# Minibinder variants against a Brachybacterium WXG100 protein

The target was the WXG100 family type VII secretion target from Brachybacterium.

Target sequence: MAKKGMVPEDVDKMAGEMENKAQEIRTIYTEVKGQVDGLDWTGQDRDKYVADFEAQIGAAVQAIEGKLGETAERARQNAQAQRQASSAGA

Starting binder sequence: SLYRKLVKVIREALGLILSLLRQLKAAGENEKLEEVKKKANEIIDIFEIIAANIPDPKLRKELQDYLKETRKKVKNV

Modelled complex:
């Protein structure tokens, strides 16, 4: 009866879902960028908006992919440590 | 819209992080709880940058309000 431990299977599932959400965010960003690039307008205001969008949102999406992945990896490490402590041969 | 899809996925990602925090709290893993809280706040900071660049002001405010709410929940876990 390991009441103090986390549930390793649930934590592994959360880690996988975090990685999936990071990938979904990147995919949505790519689709939004495609729509922004394809806007039916021209001029200096459009060019500035597109450049700002790429510089700010693109960097943020890359950073969030890294941070969600790092959090998922640490969650898996915590689940594995719990699994080993709970099931050391018995 | 694609921006609404983005808001939905951000909400789901933060929901997963809150669930992890609650499991760490219930397990008594206080050091790891604080480590993940710090990462959650960093993630929320980045989502605020994304939110500020949503062009629809109604959707932008919706996400900004949600991020503010979530930061409070992270603190109070």
């Amino acid at each position: 009866m390991a009441k103090k431990g986390m549930v390793p299977e649930d934590v592994d599932k959360m880690a996988g879902e975090m990685e999936n959400k990071a990938q979904e965010i990147r995919t949505i960003y790519t689709e939004v960028k495609g729509q922004v690039d394809g806007l039916d307008w021209t001029g200096q205001d459009r060019d500035k908006y597109v450049a700002d969008f790429e510089a700010q949102i693109g960097a943020a999406v890359q950073a969030i992919e890294g941070k969600l992945g790092e959090t998922a990896e640490r969650a898996r490490q915590n689940a594995q440590a719990q699994r080993q402590a709970s099931s050391a041969g018995a | 819209s694609l921006y609404r899809k983005l808001v939905k996925v951000i909400r789901e990602a933060l929901g997963l992080i809150l669930s992890l925090l609650r499991q760490l709290k219930a397990a008594g893993e206080n050091e790891k709880l604080e480590e993940v809280k710090k990462k959650a706040n960093e993630i929320i900071d980045i989502f605020e940058i994304i939110a500020a660049n949503i062009p629809d002001p109604k959707l932008r405010k919706e996400l900004q309000d949600y991020l503010k709410e979530t930061r409070k929940k992270v603190k109070n876990v």

All structures and binding outcomes were computed predictions, and none was measured.

## 1. Asn53Trp

Asn53, in the binder's second helix, rested against target Ile57. For Asn53Trp, the prediction was greatly enhanced binding over the starting design, and this variant became the incumbent. The tryptophan kept the Ile57 contact, reached target Tyr49, Asp52 and Phe53, and hydrogen-bonded to target Gln56. Its broad indole ring probably covered a partly aromatic surface that asparagine was too small to span.

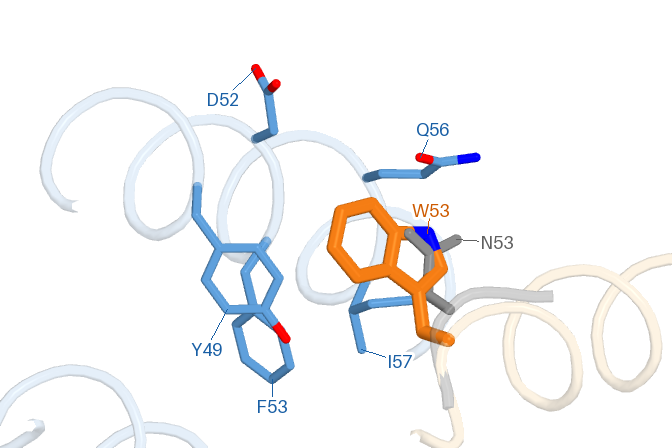
Asn53Trp, with the old side chain in gray, the new one in orange, and target Tyr49, Asp52, Phe53, Gln56 and Ile57 in blue. Dashes in these pictures mark polar contacts in a single prediction; only those that persist from model to model count as bonds in the text.

## 2. Val9Trp

Val9, in the binder's first helix, sat among target Lys21, Glu24, Ile25 and Ile28. Val9Trp lost heavily to the incumbent in predicted binding and was dropped. No reliable bound arrangement emerged, so new contacts could not be assigned. The indole was probably too bulky for a position where binder and target helices already lay close together.

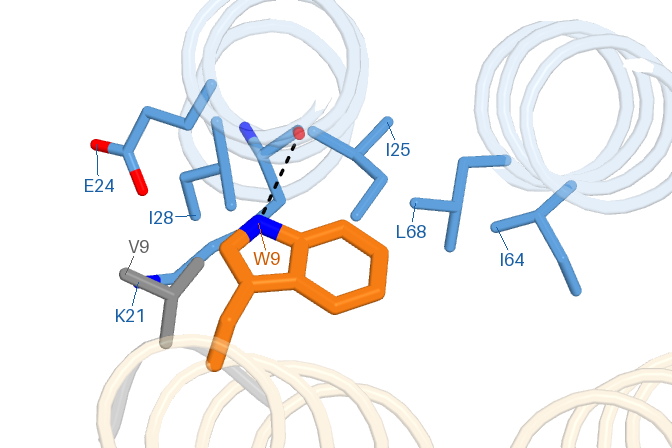
Val9Trp with target Lys21, Glu24, Ile25, Ile28, Ile64 and Leu68.

## 3. Val9Ala + Leu16Pro

This design replaced two first-helix residues: Val9, which touched target Lys21, Glu24, Ile25 and Ile28, and Leu16, which touched target Glu17 and Met18. When introduced into the incumbent, the pair severely impaired predicted binding and was not kept. Ala9 only grazed the valine's partners, while Pro16 met target Met14, Glu17 and Met18. Proline lacks the backbone amide hydrogen that a helix needs and plausibly destabilized this one, although neither mutation was tested alone.

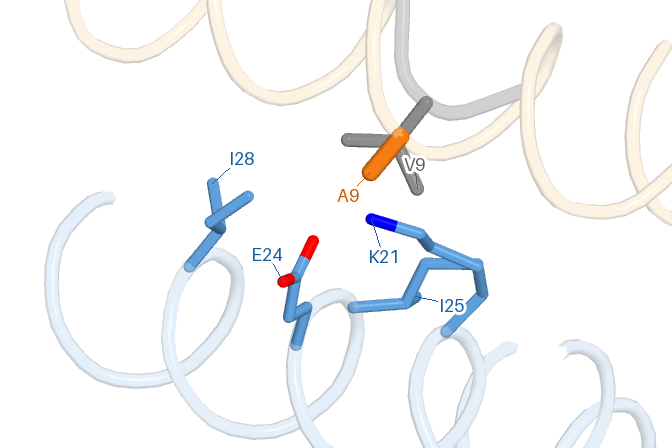
Val9Ala with target Lys21, Glu24, Ile25 and Ile28.

## 4. Leu20Val + Ile49Phe

Binder Leu20, in the first helix, contacted target Met18 and Ala75, while Ile49, in the second, lightly brushed target Gln56, Ile57 and Ala60. The computed result for Leu20Val + Ile49Phe was sharply reduced binding, and the incumbent stood. The binder could not be placed with confidence. Valine may have been too short or phenylalanine too large, but their effects could not be separated.

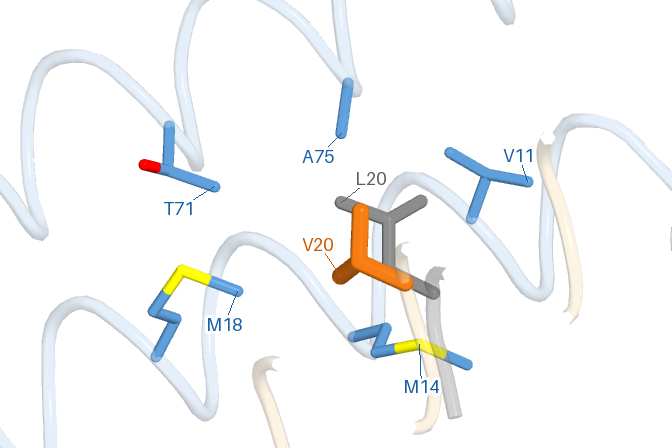
Leu20Val with target Val11, Met14, Met18, Thr71 and Ala75.

## 5. Leu24Ala

Leu24, late in the binder's first helix, leaned on target Asn78. Leu24Ala was roughly neutral for predicted binding and was not adopted. Alanine made no persistent target contact. Nearby, binder Leu20 gained target Met14, and binder Ala27 lost target Met6. The original contact, between a nonpolar side chain and a polar residue, probably contributed little.

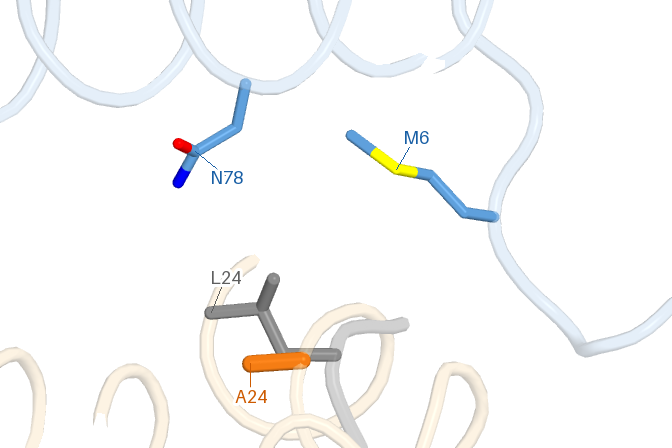
Leu24Ala with target Met6 and Asn78.

## 6. Leu20Phe + Glu42Gln

Binder Leu20 lay against target Met18 and Ala75, and Glu42, in the second helix, formed a salt bridge with target Lys67. When placed in the incumbent, Leu20Phe + Glu42Gln greatly weakened predicted binding and was discarded. Phe20 added target Met14 and Arg74, Gln42 held Lys67 by a hydrogen bond instead, and binder Ser19 lost Met14. Crowding by the ring, loss of the charge pair, or both may have outweighed the added contacts.

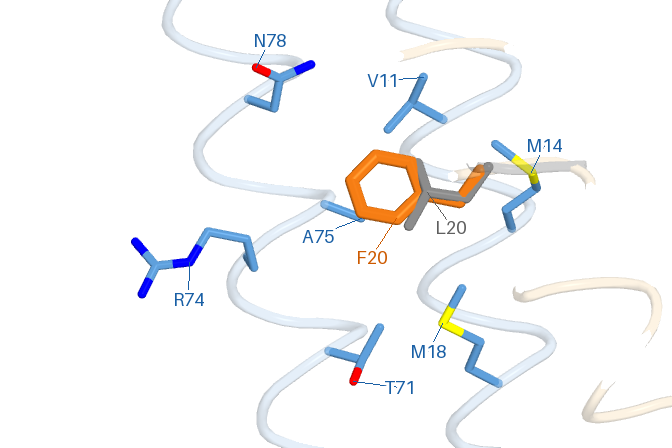
Leu20Phe with target residues including Met14, Met18, Arg74 and Ala75.

## 7. Ser19Tyr + Ile43Tyr

Ser19, in the binder's first helix, touched target Met14, and Ile43, in the second, fitted against target Ile64 and Lys67. The prediction for Ser19Tyr + Ile43Tyr was much weaker binding, leaving the incumbent in place. No dependable complex was obtained. A large, hydroxyl-bearing ring may not have fitted the largely nonpolar site around position 43, though Tyr19 could also have been responsible.

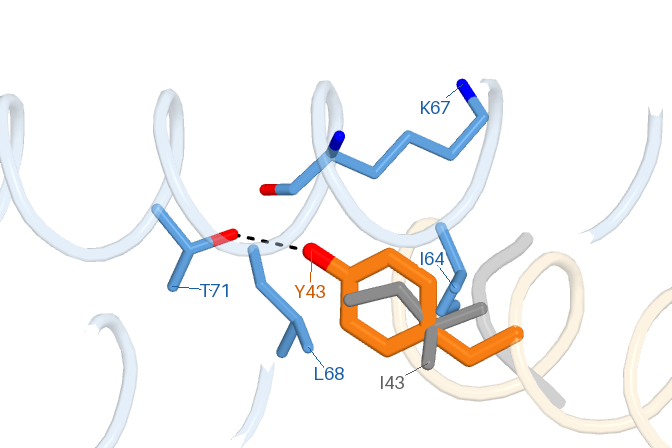
Ile43Tyr with target Ile64, Lys67, Leu68 and Thr71.

## 8. Leu2Phe + Leu6Glu

Near the binder's N-terminus, Leu2 contacted target Glu31, Val32 and Gln35, and Leu6 contacted target Ile25 and Ile28. Leu2Phe + Leu6Glu lost by a wide margin in modelled binding and was set aside. The binder adopted a different pose, with Phe2 making a backbone hydrogen bond to target Lys67 and Glu6 lying against target Ala63, Ile64 and Lys67. The cost of burying a carboxylate against isoleucines could explain the shift, but a role for Phe2 was not excluded.

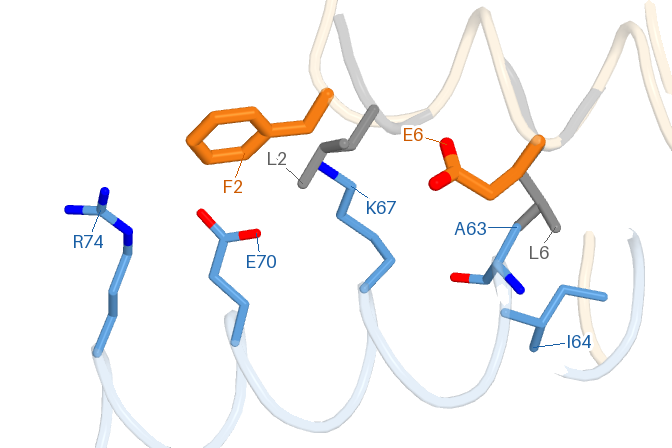
Leu2Phe + Leu6Glu, with the old binder laid onto the new pose, beside target Ala63, Ile64, Lys67, Glu70 and Arg74.

## 9. Leu6Ile + Glu29Tyr

Binder Leu6 touched target Ile25 and Ile28, while Glu29, in the binder's loop, formed a salt bridge with target Lys3. Introducing Leu6Ile + Glu29Tyr strongly impaired predicted binding, and the incumbent was retained. Ile6 kept the same partners, whereas Tyr29 exchanged the salt bridge for contact with target Met6 and a hydrogen bond to target Gln82. Either the lost charge pair or a poorer fit of the beta-branched isoleucine may have been costly.

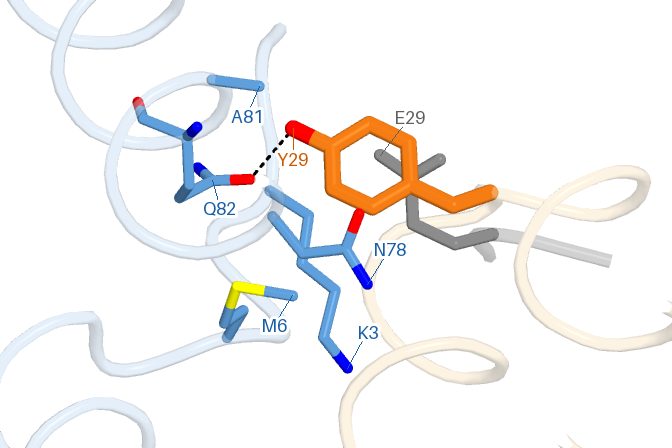
Glu29Tyr with target Lys3, Met6, Asn78, Ala81 and Gln82.

## 10. Tyr3Phe

Tyr3, early in the binder's first helix, rested on target Val32. For Tyr3Phe, the computed result was reduced binding, and the mutation was dropped. Phenylalanine still touched Val32, so the contacts did not explain why removing the hydroxyl mattered.

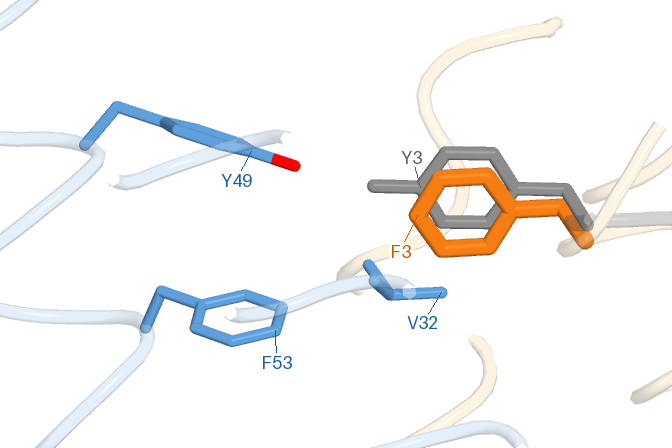
Tyr3Phe with target Val32, Tyr49 and Phe53.

## 11. Gln23Glu + Ile46Glu

Gln23, in the binder's first helix, contacted target Met14, and Ile46, in the second, contacted target Ala60, Ala63 and Ile64. Gln23Glu + Ile46Glu won on predicted binding and became the incumbent, with Trp53 retained. Glu23 lay against target loop residues Gly5 and Met6 and hydrogen-bonded to the Met6 backbone and to target Gln82. Glu46 kept the isoleucine's partners, and binder Ile17 and Leu20 gained target Leu68 and Met14, respectively. The new hydrogen bonds may have secured this end of the helix, although the gain could not be assigned to either mutation.

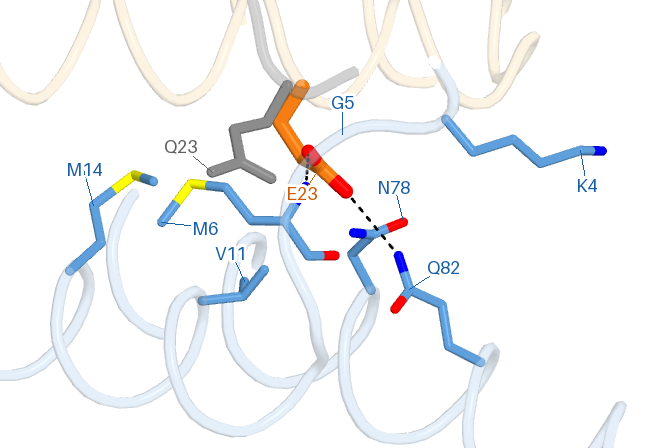
Gln23Glu with target residues including Gly5, Met6, Met14 and Gln82.

## 12. Glu35His + Glu42Gln

Glu35 and Glu42, in the binder's second helix, formed salt bridges with target Arg74 and Lys67, respectively. When introduced together, Glu35His + Glu42Gln impaired predicted binding, and neither was kept. Both salt bridges became hydrogen bonds to the same partners, and binder Glu23 lost its hydrogen bond to target Gln82. As in design 6, the loss suggested that this basic stretch of the target preferred acidic partners, but Glu42Gln was isolated in neither case.

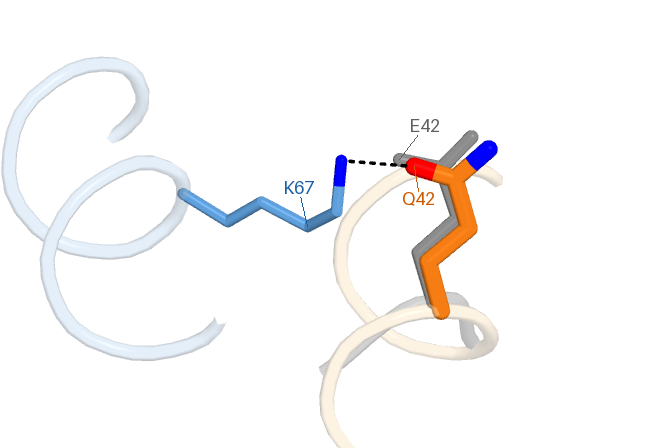
Glu42Gln with target Lys67.

## 13. Val9Ala + Leu16Ile

In the incumbent, Val9 touched target Lys21, Glu24, Ile25 and Ile28, and Leu16 touched target Met14, Glu17 and Met18. Val9Ala + Leu16Ile was approximately neutral for modelled binding and was not carried forward. Ala9 retained only Glu24, Ile16 kept the leucine's partners, and binder Glu23 lost its hydrogen bond to target Met6. Because alanine was tolerated here, proline was the likelier cause of the large loss in design 3, although the incumbents differed.

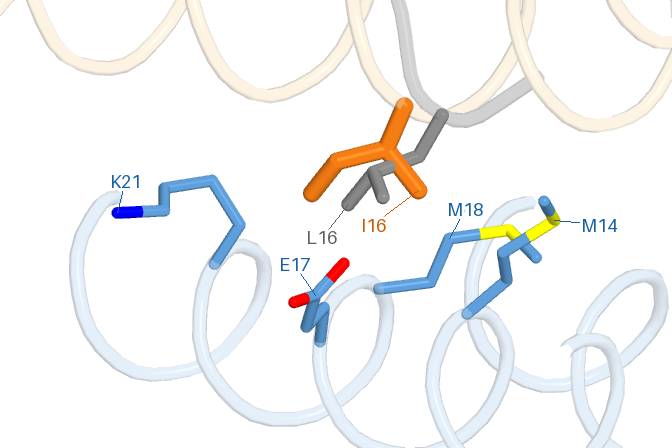
Leu16Ile with target Met14, Glu17, Met18 and Lys21.

## 14. Glu46Lys

Binder Glu46 lay across target Ala60, Ala63 and Ile64. For the charge reversal Glu46Lys, the prediction was greatly reduced binding, so glutamate stayed. Lysine kept Ala63 and Ile64 but lost Ala60, and binder Ile49 lost target Gln56. Repulsion from nearby target Lys67 was a plausible cause, consistent with this position accepting both uncharged isoleucine and acidic glutamate.

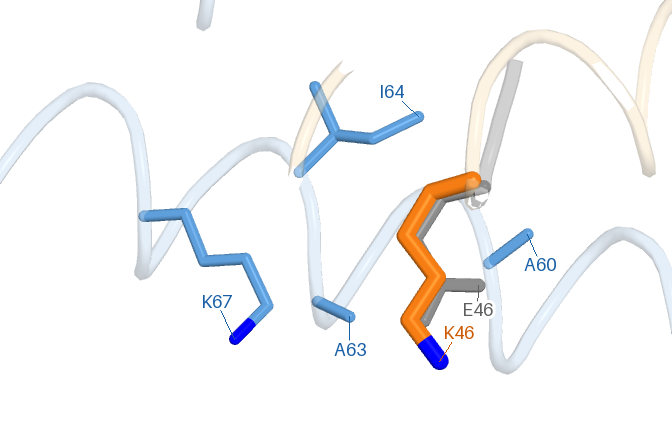
Glu46Lys with target Ala60, Ala63, Ile64 and Lys67.

## 15. Tyr3Trp + Lys39Leu

Binder Tyr3 touched target Val32. Lys39, in the second helix, formed a salt bridge with target Glu70 but also lay against the like-charged target Lys67. Introducing Tyr3Trp + Lys39Leu improved predicted binding, and this design became the incumbent. Trp3 kept Val32 and reached target Phe53, while Leu39 touched Lys67 and Glu70 without carrying a charge. Wider aromatic contact, relief of repulsion, or both probably outweighed the lost salt bridge.

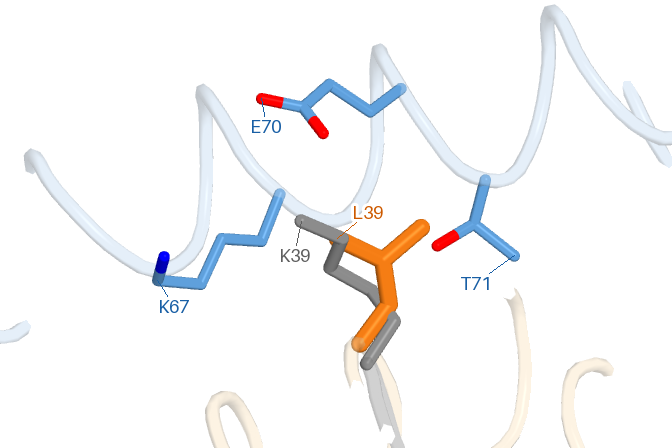
Lys39Leu with target Lys67, Glu70 and Thr71.

## 16. Leu16Tyr

Binder Leu16 sat against target Met14, Glu17 and Met18. Leu16Tyr was essentially neutral for predicted binding, and the incumbent stood. Tyrosine kept these partners and added target Lys21. The site appeared open enough to accept a ring without rewarding the extra size.

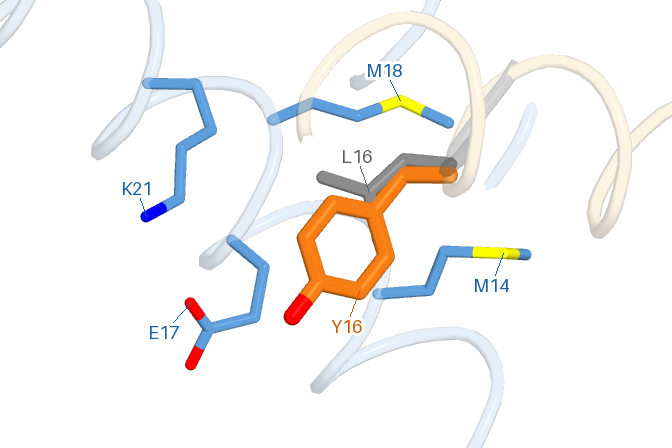
Leu16Tyr with target Met14, Glu17, Met18 and Lys21.

## 17. Leu24Tyr

Binder Leu24 touched target Asn78. When introduced into the incumbent, Leu24Tyr had no appreciable effect on predicted binding and was not adopted. Tyrosine hydrogen-bonded to Asn78 and reached target Met6, but binder Glu23 lost its contact and hydrogen bond with Met6. Gains and losses may have cancelled. With alanine also neutral, this position appeared permissive.

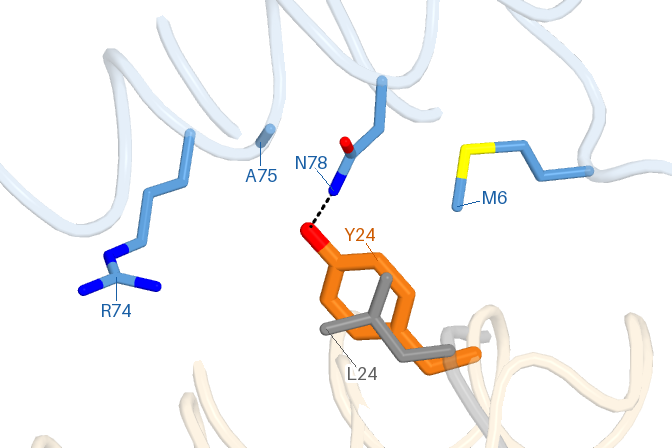
Leu24Tyr with target Met6, Arg74, Ala75 and Asn78.

## Final design and predicted preferences of the target

Design 15 ranked best overall, with far better predicted binding than the start. It carried Tyr3Trp + Gln23Glu + Lys39Leu + Ile46Glu + Asn53Trp, and its interface was modelled with confidence.

Final binder sequence: SLWRKLVKVIREALGLILSLLRELKAAGENEKLEEVKKLANEIIDEFEIIAAWIPDPKLRKELQDYLKETRKKVKNV

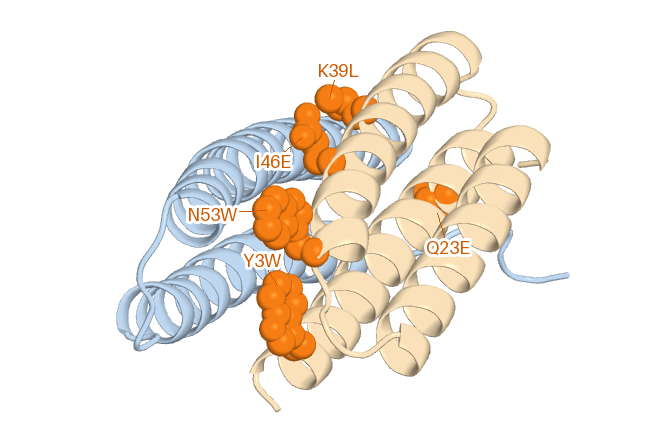
The whole final complex, with the target in pale blue, the binder in pale orange, and side chains that differ from the start as orange spheres.

The predictions most clearly favored tryptophan at binder position 53, spanning target Tyr49, Phe53 and Ile57; this was the only gain traced to a single mutation. Along the helices, they favored retaining moderately sized nonpolar side chains at binder positions 2, 6, 20 and 43, on evidence from paired mutations, and a small one at position 9. Binder Phe47 and Ile50 also lined this face but were never varied.

Around that nonpolar face, the predictions favored binder glutamates: Glu23 at the target's Gly5 and Met6 loop, Glu35 opposite target Arg74, and Glu42 and Glu46 near target Lys67. Binder Trp3 and uncharged Leu39 were favored as a pair, while positions 16 and 24 tolerated several side chains without benefit.

The predictions argued against tryptophan at binder position 9, lysine at 46 and phenylalanine at 3. Less directly, they also disfavored proline at 16, a charge at 6, resizing Leu20, a bulky ring at 43, and removing the acidic side chains at 29, 35 and 42.